# Reading a Binder Interface on a Plant RNA Helicase

The target is an ATP-dependent RNA helicase from flowering plants (Mesangiospermae), possibly just one domain of it.

Target sequence: MDGIKDLDLENMDEFQVRSIPPLLDGKDVFRVVGTHYSENVGFLVPAVELLYEQCFTPSDGTGVVIICPTRKLASQAHTVAQNLLKYHTQTLGLVGGGATRMEEAGDLVKGVNLLVATPRRLLYHLQNTKGFIYKSLKAVAASFFLRDP

Starting minibinder: MDKLEKALRKAFSKASSKISKSYAKDMKKILEIILEEAEKQGEDVNSEEFLNRRFYFPLQNKNGELVHKIRLDGKDGEEIVEIKEEEEEEEE

A model of the two together, with the target as the first chain:
């Protein structure tokens, strides 16, 4: 919970109040999503709390995957997650944010508890990265946007 | 799973159709791998309870508000809080 205190409270208040109790119970964690968080990253708070409450360590591998449709959204979500995990022991990773596949594989093999990813690169690692541990996966979130022509 | 692909295509029809096809194919393969692992770990991967607990696929409007939740069990998605759909496009 300490990492939550360092976030921009304006983006967090509404979502935090509505979302945290459901996630902590391990039920439908995203039933109510806040009105002011951008790019659908508000579910990162419940995700971090789930990983903390279940005592994830690097050897447990990935517990939550956040799938973003673009590199830009993935980088934004990663930045928010970085701040939330500032005082936590859980590990954070990003695939599809511009790093090479070899660099990403190295990170995944060390154990990534919270993974932010774009679809194509995530699929690559699921298919090809032998040390990528996800046997303890608890949640997969993916954000989508209505597109007005 | 044909059901999975149909559910993804149905859900993604509300997004850009071009992006939805490519994204749906990649997502289908991703989810197949994840579901296979969950089954190895003892989960009932065909149950509504498991699918709704494991997967969260919101659809956002232009204001960043969540207007729908995409379901992988083949059922229609749920409305998400604070949506006033009946007034936004009914002026015509």
């Amino acid at each position: 919970m300490d990492g939550i205190k360092d976030l921009d409270l304006e983006n967090m208040d509404e979502f935090q109040v509505r979302s945290i109790p459901p996630l902590l119970d391990g039920k439908d964690v995203f039933r109510v999503v806040g009105t002011h968080y951008s790019e659908n990253v508000g579910f990162l708070v419940p995700a971090v709390e789930l990983l903390y409450e279940q005592c994830f360590t690097p050897s447990d591998g990935t517990g939550v995957v956040i799938i973003c449709p673009t590199r830009k959204l993935a980088s934004q979500a990663h930045t928010v997650a970085q701040n939330l995990l500032k005082y936590h022991t859980q590990t954070l990773g990003l695939v599809g944010g511009g790093a090479t596949r070899m660099e990403e594989a190295g990170d995944l093999v060390k154990g990534v508890n919270l993974l932010v990813a774009t679809p194509r690169r995530l699929l690559y690692h699921l298919q090809n990265t032998k040390g990528f541990i996800y046997k303890s996966l608890k949640a997969v979130a993916a954000s989508f946007f209505l597109r007005d022509p | 799973m044909d059901k999975l692909e149909k559910a993804l295509r149905k859900a993604f029809s509300k997004a850009s159709s071009k992006i939805s096809k490519s994204y749906a194919k990649d997502m289908k393969k991703i989810l197949e791998i994840i579901l296979e692992e969950a089954e190895k770990q003892g989960e009932d991967v065909n149950s509504e309870e498991f699918l709704n607990r494991r997967f969260y696929f919101p659809l956002q409007n232009k204001n960043g508000e969540l207007v729908h939740k995409i379901r992988l069990d083949g059922k229609d998605g749920e409305e998400i809080v604070e949506i006033k759909e009946e007034e936004e496009e009914e002026e015509e």

Everything here, structures and outcomes alike, is computed rather than measured: the verdicts are predictions of binding that come from a model's own scoring of the interface. "The template" means the best design so far, and every variant is built from it.

## 1. K69->E

Would K69->E help or hurt the interaction with the target? Help, by the prediction, and E69 joins the template. K69 sits on the binder's second strand, where it forms a salt bridge with the target's D28. E69 turns to the target's R31 instead, packing against it and forming a salt bridge there. Elsewhere, the binder's M27 gains contact with A142, while its R71 comes near R31, a like charge. A negative side chain suits R31, but one salt bridge has replaced another, so the contacts don't fully explain the gain.

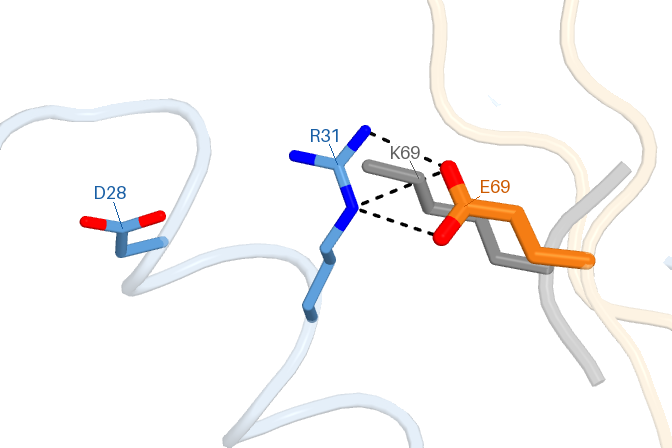
K69->E beside target residues D28 and R31, with the old side chain in gray, the new one in orange and the target's residues in blue. Throughout, dashed lines are the polar contacts of just the one model drawn; the discussion ignores those that don't recur across predictions.

## 2. M27->E

Is the M27->E variant an improvement over the template for binding the target? No, it's a large step backward in the prediction, and the template stays as it was. M27, on the binder's helix 2, nestles against the target's I67, A142 and F144. With E27, the model finds no pose it can trust, so there are no new contacts to read. The likely reason is charge: glutamate is a poor match for such a greasy pocket.

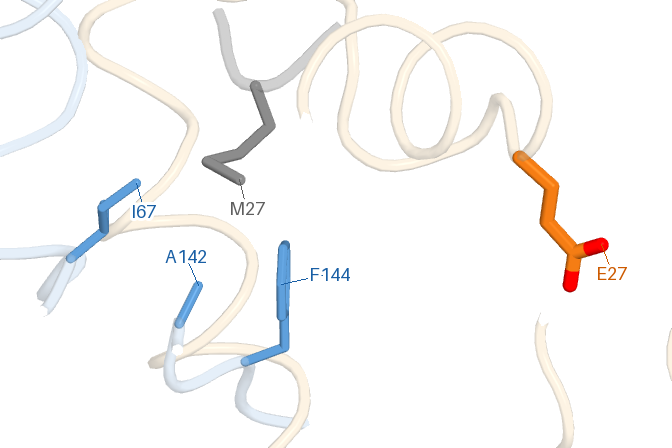
M27->E, laid onto the template's pose, near target residues I67, A142 and F144.

## 3. M27->A/E37->L/F57->I

Does the M27->A/E37->L/F57->I variant hold on to the target more tightly? Seemingly not; its predicted grip loosens badly, and the template is kept. Before the change, M27 touches I67, A142 and F144. E37, further along helix 2, rests on Y134 and K135, and F57, on the binder's first strand, covers V140, A142 and F144. Again the model offers no reliable pose. Alanine is probably too small to fill methionine's place, but three mutations arrive together and the blame can't be divided.

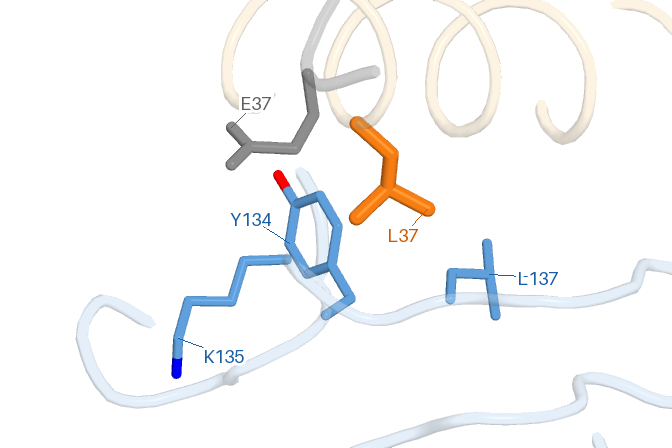
E37->L, laid onto the template's pose, near target residues Y134, K135 and L137.

## 4. S17->A/K18->R/P58->I

Can the S17->A/K18->R/P58->I variant out-bind the template? No, it is predicted to fall short, and it is set aside. Locally, little looks wrong. A17's backbone now hydrogen-bonds to the target's R147, which S17 only approached. R18 keeps its backbone pairing with R147 and adds contact with L146. I58, on strand 1, still touches F43 and pairs with F144, and now pairs with A142 too. The losses are elsewhere: Y56 lets go of R31 and F43, and E69 no longer packs on R31. Those losses may outweigh the gains, though the contacts can't prove it.

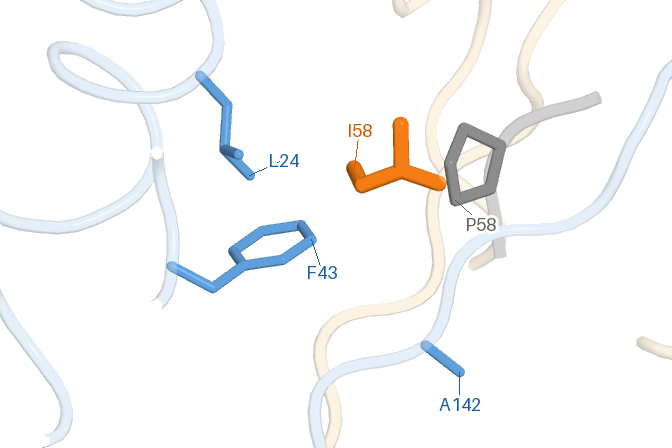
P58->I near target residues L24, F43 and A142.

## 5. S16->N

Predict the direction in which S16->N shifts affinity for the target. Neither direction; affinity is likely unchanged, and the template stays. S16 lies in a binder loop, close to the target's R147 without a firm contact. N16 pairs through its backbone with F145, while M27, some way off, loses its touch on A142. One contact gained and one lost may roughly cancel.

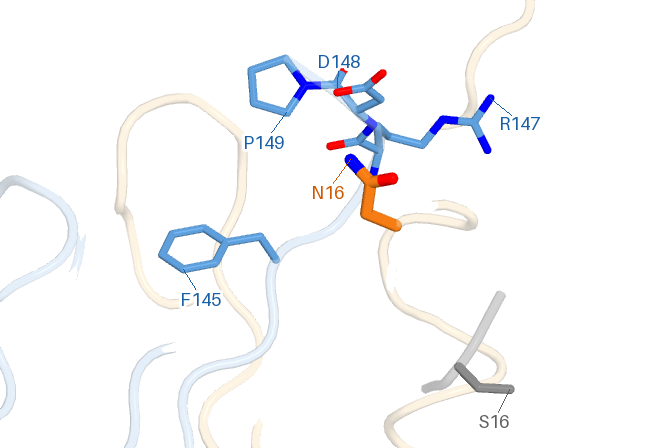
S16->N, with the old binder laid onto the new pose, near target residues F145, R147, D148 and P149.

## 6. Y56->L

After the Y56->L mutation, does predicted binding to the target go down? Yes, it goes down, and Y56 is retained. This strand 1 tyrosine packs on the target's F30, R31 and F43, while its backbone pairs with V140 and A142. L56 keeps the backbone pairing and the F30 contact and picks up A141, but loses R31 and F43. The pose also shifts, and E69 loses its salt bridge with R31. Leucine is smaller and lacks the aromatic ring, which probably leaves this patch less well covered.

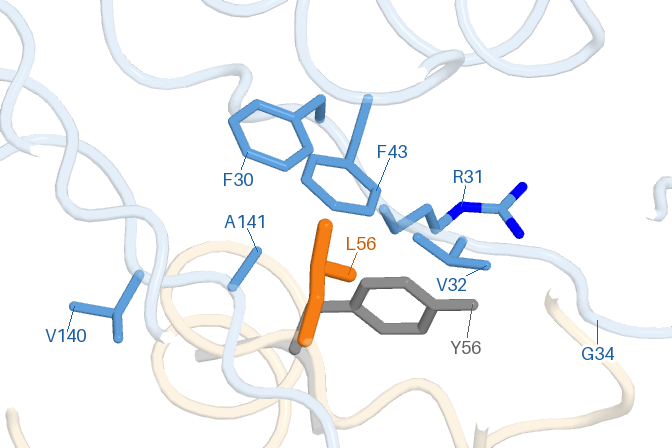
Y56->L among target residues F30, R31, V32, G34, F43, V140 and A141.

## 7. R54->D/Q60->M/N61->V

Would R54->D/Q60->M/N61->V help or hurt the interaction with the target? Hurt, and severely, in the prediction; none of the three is carried forward. R54, on helix 3, reaches the backbone of the target's L137 with its side chain, packs on K138 and pairs by backbone with V140. Q60 pairs by backbone with F144 and L146 and leans on F145, while N61 merely sits near F145 and L146. The variant has no dependable pose. Aspartate is shorter than arginine and oppositely charged, so it likely can't replace those contacts, but the other two mutations may share the blame.

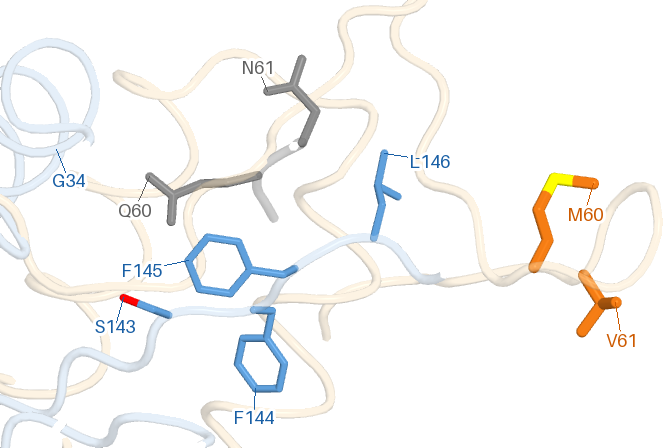
Q60->M and N61->V, laid onto the template's pose, near target residues G34, S143, F144, F145 and L146.

## 8. L66->I

Is the L66->I variant an improvement over the template for binding the target? No, it's predicted to be on par, so L66 stays. L66, in a binder loop, packs on the target's T35; I66 only comes near G34. Meanwhile K14 gains a backbone pairing with R147. Leucine and isoleucine are similar in size and greasiness, which fits a level result.

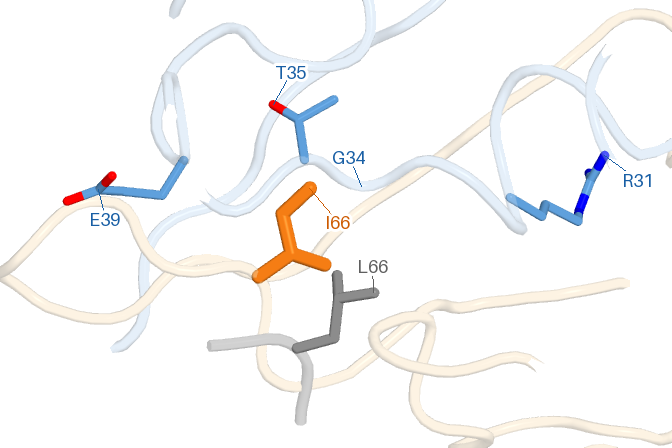
L66->I near target residues R31, G34, T35 and E39.

## 9. F12->L/I34->L/P58->I

Does the F12->L/I34->L/P58->I variant hold on to the target more tightly? Seemingly yes, by the prediction, and all three mutations enter the template. L12, on helix 1, still packs on F144. On helix 2, I34 touches only L137, whereas L34 reaches L126, Y134, L137 and V140. I58 keeps its F43 contact and F144 pairing and adds a pairing with A142. L8 also meets F144, and the backbones of S13 and K14 bond to R147, while M27 and F57 lose A142. The wider greasy contact at L34 may help, but the mutations aren't separated. P58->I also appeared in a weaker combination earlier, so its company seems to matter.

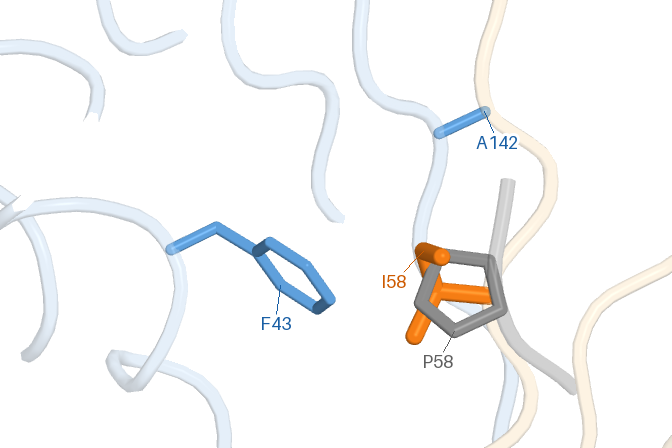
P58->I near target residues F43 and A142.

## 10. A11->K/A15->K/N63->Q/E87->V

Can the A11->K/A15->K/N63->Q/E87->V variant out-bind the template? No, it falls short in the prediction, and the template is unchanged. A11 and A15 both pack on the target's F144; neither lysine keeps a steady contact. N63 only hovers by S38 and E39, and Q63 loses even that. Position 87 touches nothing either way. The pose shifts: F57 gains A142 and I58 gains S143, but L12 leaves F144, and S13 and K14 lose their bonds to R147. Long, charged lysines probably suit the space beside F144 poorly, though the combination doesn't isolate them.

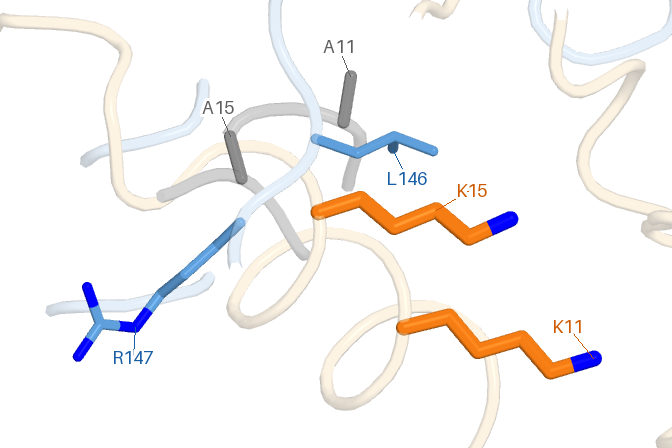
A15->K and A11->K, with the old binder laid onto the new pose, near target residues L146 and R147.

## 11. I19->W/S22->Q/F57->Y/I80->D

Predict the direction in which I19->W/S22->Q/F57->Y/I80->D shifts affinity for the target. Downward; affinity likely drops, and the variant is not adopted. Yet W19 keeps F144 and adds P69, and Y57 keeps F144 and adds A142. Q22, like S22, stays only near R120. D80 gives up I80's packing on R31. Further away, I58 and L66 gain F30, and Q60's side chain bonds to N40's backbone. Against that, Y23 loses its bond to S143's backbone, L34 loses V140, and N52's backbone loses R31. With gains and losses so mixed, the contacts don't settle the cause.

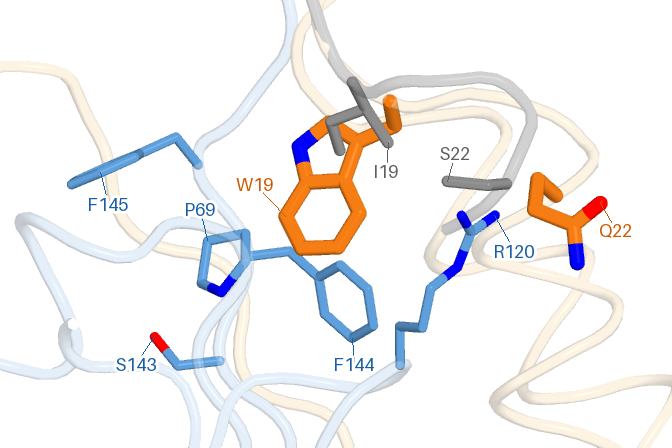
I19->W and S22->Q near target residues P69, R120, S143, F144 and F145.

## 12. S16->N

After the S16->N mutation, now made in the newer template, does predicted binding to the target go down? No, it stays level, and S16 remains. Here S16 already pairs by backbone with F145, and N16 does the same. Q60 gains a hydrogen bond to S143. Since the backbone makes the contact at position 16, the change of side chain probably matters little.

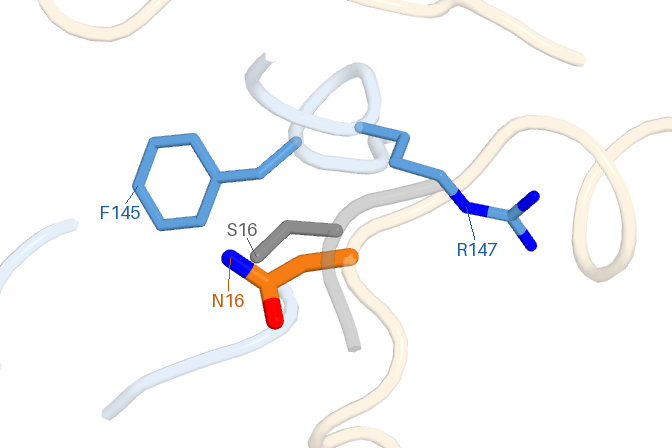
S16->N near target residues F145 and R147.

## 13. S22->L/L34->M/E37->V/R71->I

Would S22->L/L34->M/E37->V/R71->I help or hurt the interaction with the target? Hurt, by a wide margin in the prediction, so the template holds. The binder settles in a different pose. M34 packs on F30 instead of L126, Y134, L137 and V140. V37 loses E37's contacts with Y134 and K135, and L22 is no longer near R120. I71 trades R31 for V33 and Y37. Removing the charge at 37 may weaken the match to K135, but with four mutations and a new pose, no single cause stands out.

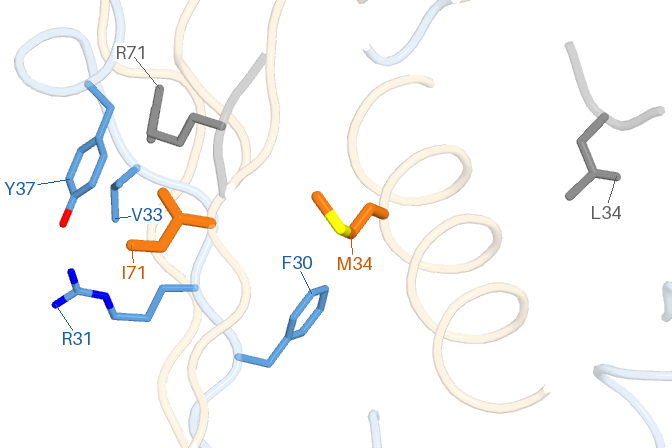
L34->M and R71->I, with the old binder laid onto the new pose, near target residues F30, R31, V33 and Y37.

## 14. A15->P/Q60->G/H68->Y

Is the A15->P/Q60->G/H68->Y variant an improvement over the template for binding the target? No, it's a large step backward in the prediction, and nothing is kept. P15 loses A15's contact with F144. G60 retains the backbone pairing with F144 and L146, and position 68 has no steady contact before or after. As the pose shifts, F57 gains A142, but A11 loses F144, and S13 and K14 lose R147. Proline is rigid and may disturb the loop around position 15, though the mutations aren't tested apart.

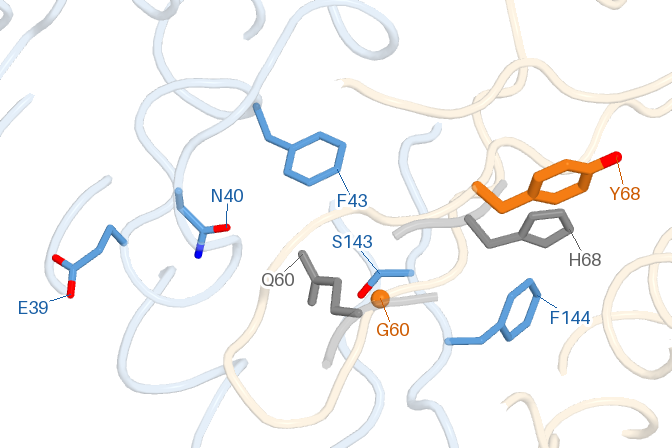
Q60->G and H68->Y near target residues E39, N40, F43, S143 and F144.

## 15. R71->Q/E87->R/E89->W

Does the R71->Q/E87->R/E89->W variant hold on to the target more tightly? Seemingly not; its predicted grip stays similar, and the template is kept. R71 packs on the target's R31 despite their like charges, while Q71 only comes near it. Positions 87 and 89 have no steady contact in either version. Q60 gains a hydrogen bond to S143, but N52 loses its bonds to R31 and Y56 stops touching R31. Relief from the like charges may offset those losses.

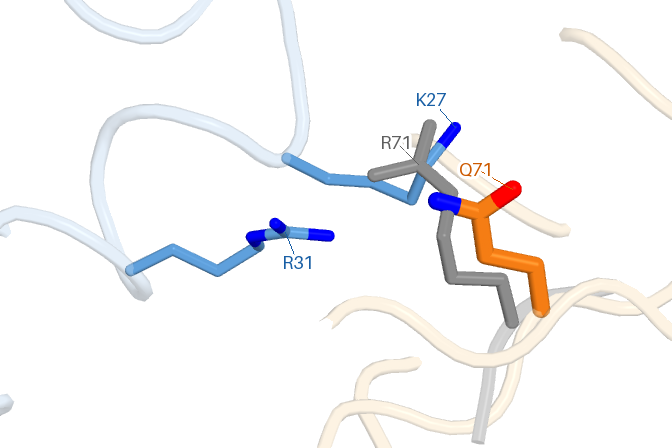
R71->Q near target residues K27 and R31.

## 16. Y23->S/K29->L/L34->F/Q60->R

Can the Y23->S/K29->L/L34->F/Q60->R variant out-bind the template? Yes, it can, by the prediction, and all four mutations are carried forward. S23 gives up a lot: Y23's packing on P69, P119 and F144, and its bond to S143's backbone. L29 still packs on L123. F34 keeps L34's contacts and adds V65 and L122. R60 preserves the backbone pairing with F144 and L146, packs on L73, S143 and F145, and hydrogen-bonds to S143. M27 also gains F144. The larger side chains at 34 and 60 plausibly make up for the lost tyrosine, but their shares are unknown.

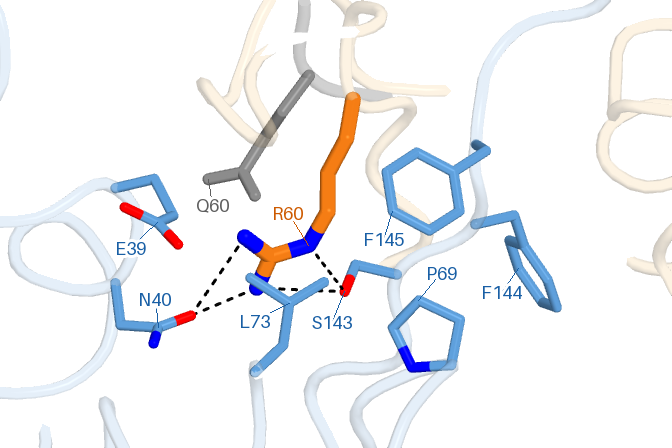
Q60->R among target residues E39, N40, P69, L73, S143, F144 and F145.

## 17. A15->P/F34->I/Y56->F

Predict the direction in which A15->P/F34->I/Y56->F shifts affinity for the target. Downward; affinity likely drops, and the template stands. I34 keeps only L137 of F34's six contacts. P15 stays near R147 but leaves F144, F145 and L146. F56 keeps its backbone pairing and A141, and adds F30, R31 and F43. K18 gains a salt bridge with D148, and R54 exchanges L137 for A139, while K14 and S16 lose their backbone pairings with R147 and F145. Isoleucine is smaller than phenylalanine, which may explain the shrunken contact at 34, but the variant doesn't isolate it.

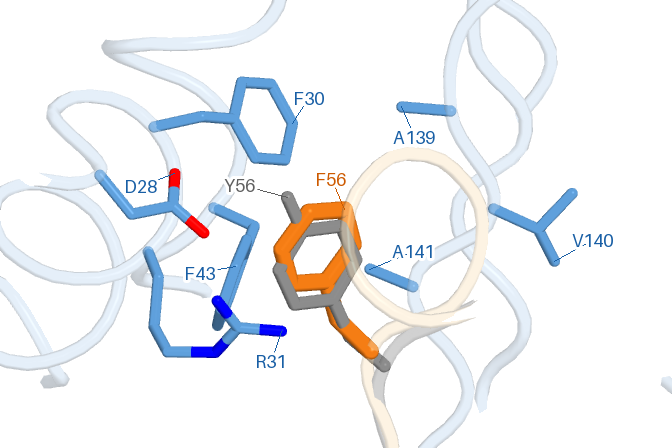
Y56->F among target residues D28, F30, R31, F43, A139, V140 and A141.

## What this target wants from a binder

The best design overall is the Y23->S/K29->L/L34->F/Q60->R variant, predicted to be far better than the starting design.

Its sequence: MDKLEKALRKALSKASSKISKSSAKDMKLILEIFLEEAEKQGEDVNSEEFLNRRFYFILRNKNGELVHEIRLDGKDGEEIVEIKEEEEEEEE

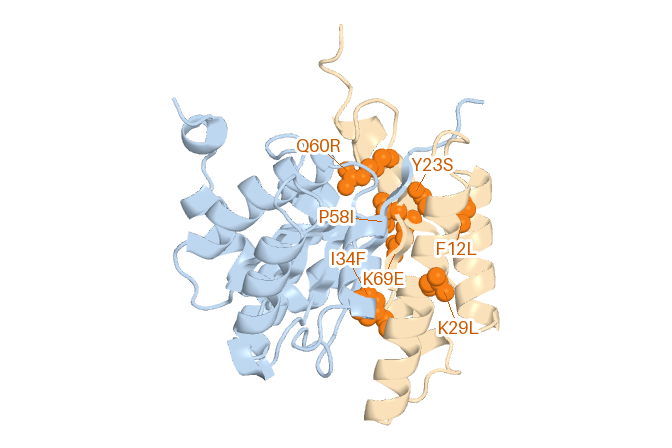
The whole final complex, with the target in pale blue, the binder in pale orange and the side chains that differ from the start as orange spheres.

The predictions favor a greasy helix 2 on the binder. M27 meets I67, P119 and F144; I30 and I33, never mutated here, cover L122, L123, L126 and Y134. Position 34 seems to want a bulky greasy side chain: leucine and then phenylalanine arrive in improved combinations. The clearest warning is at 27, where glutamate alone is predicted to be very damaging.

Strand 1 should keep its backbone pairing with the target's V140, A142, F144 and L146. Y56 is favored over leucine, a mutation tested alone. Isoleucine at 58 and arginine at 60 belong to the best design, though neither is proven by itself. On helix 3, R54 reaches the backbone of L137 and K138, and its one replacement, aspartate, sits in a variant that fails badly.

Small alanines suit positions 11 and 15, near F144; lysine at both, or proline at 15, appears only in weaker variants. E37, beside K135, is likewise best left alone on present evidence. Glutamate at 69 is favored over lysine, although its contact with R31 is missing from the final model. Position 16 accepts serine or asparagine about equally.

Above all, more contacts don't guarantee a better prediction, and a mutation that arrives in company needs testing alone before it earns credit or blame.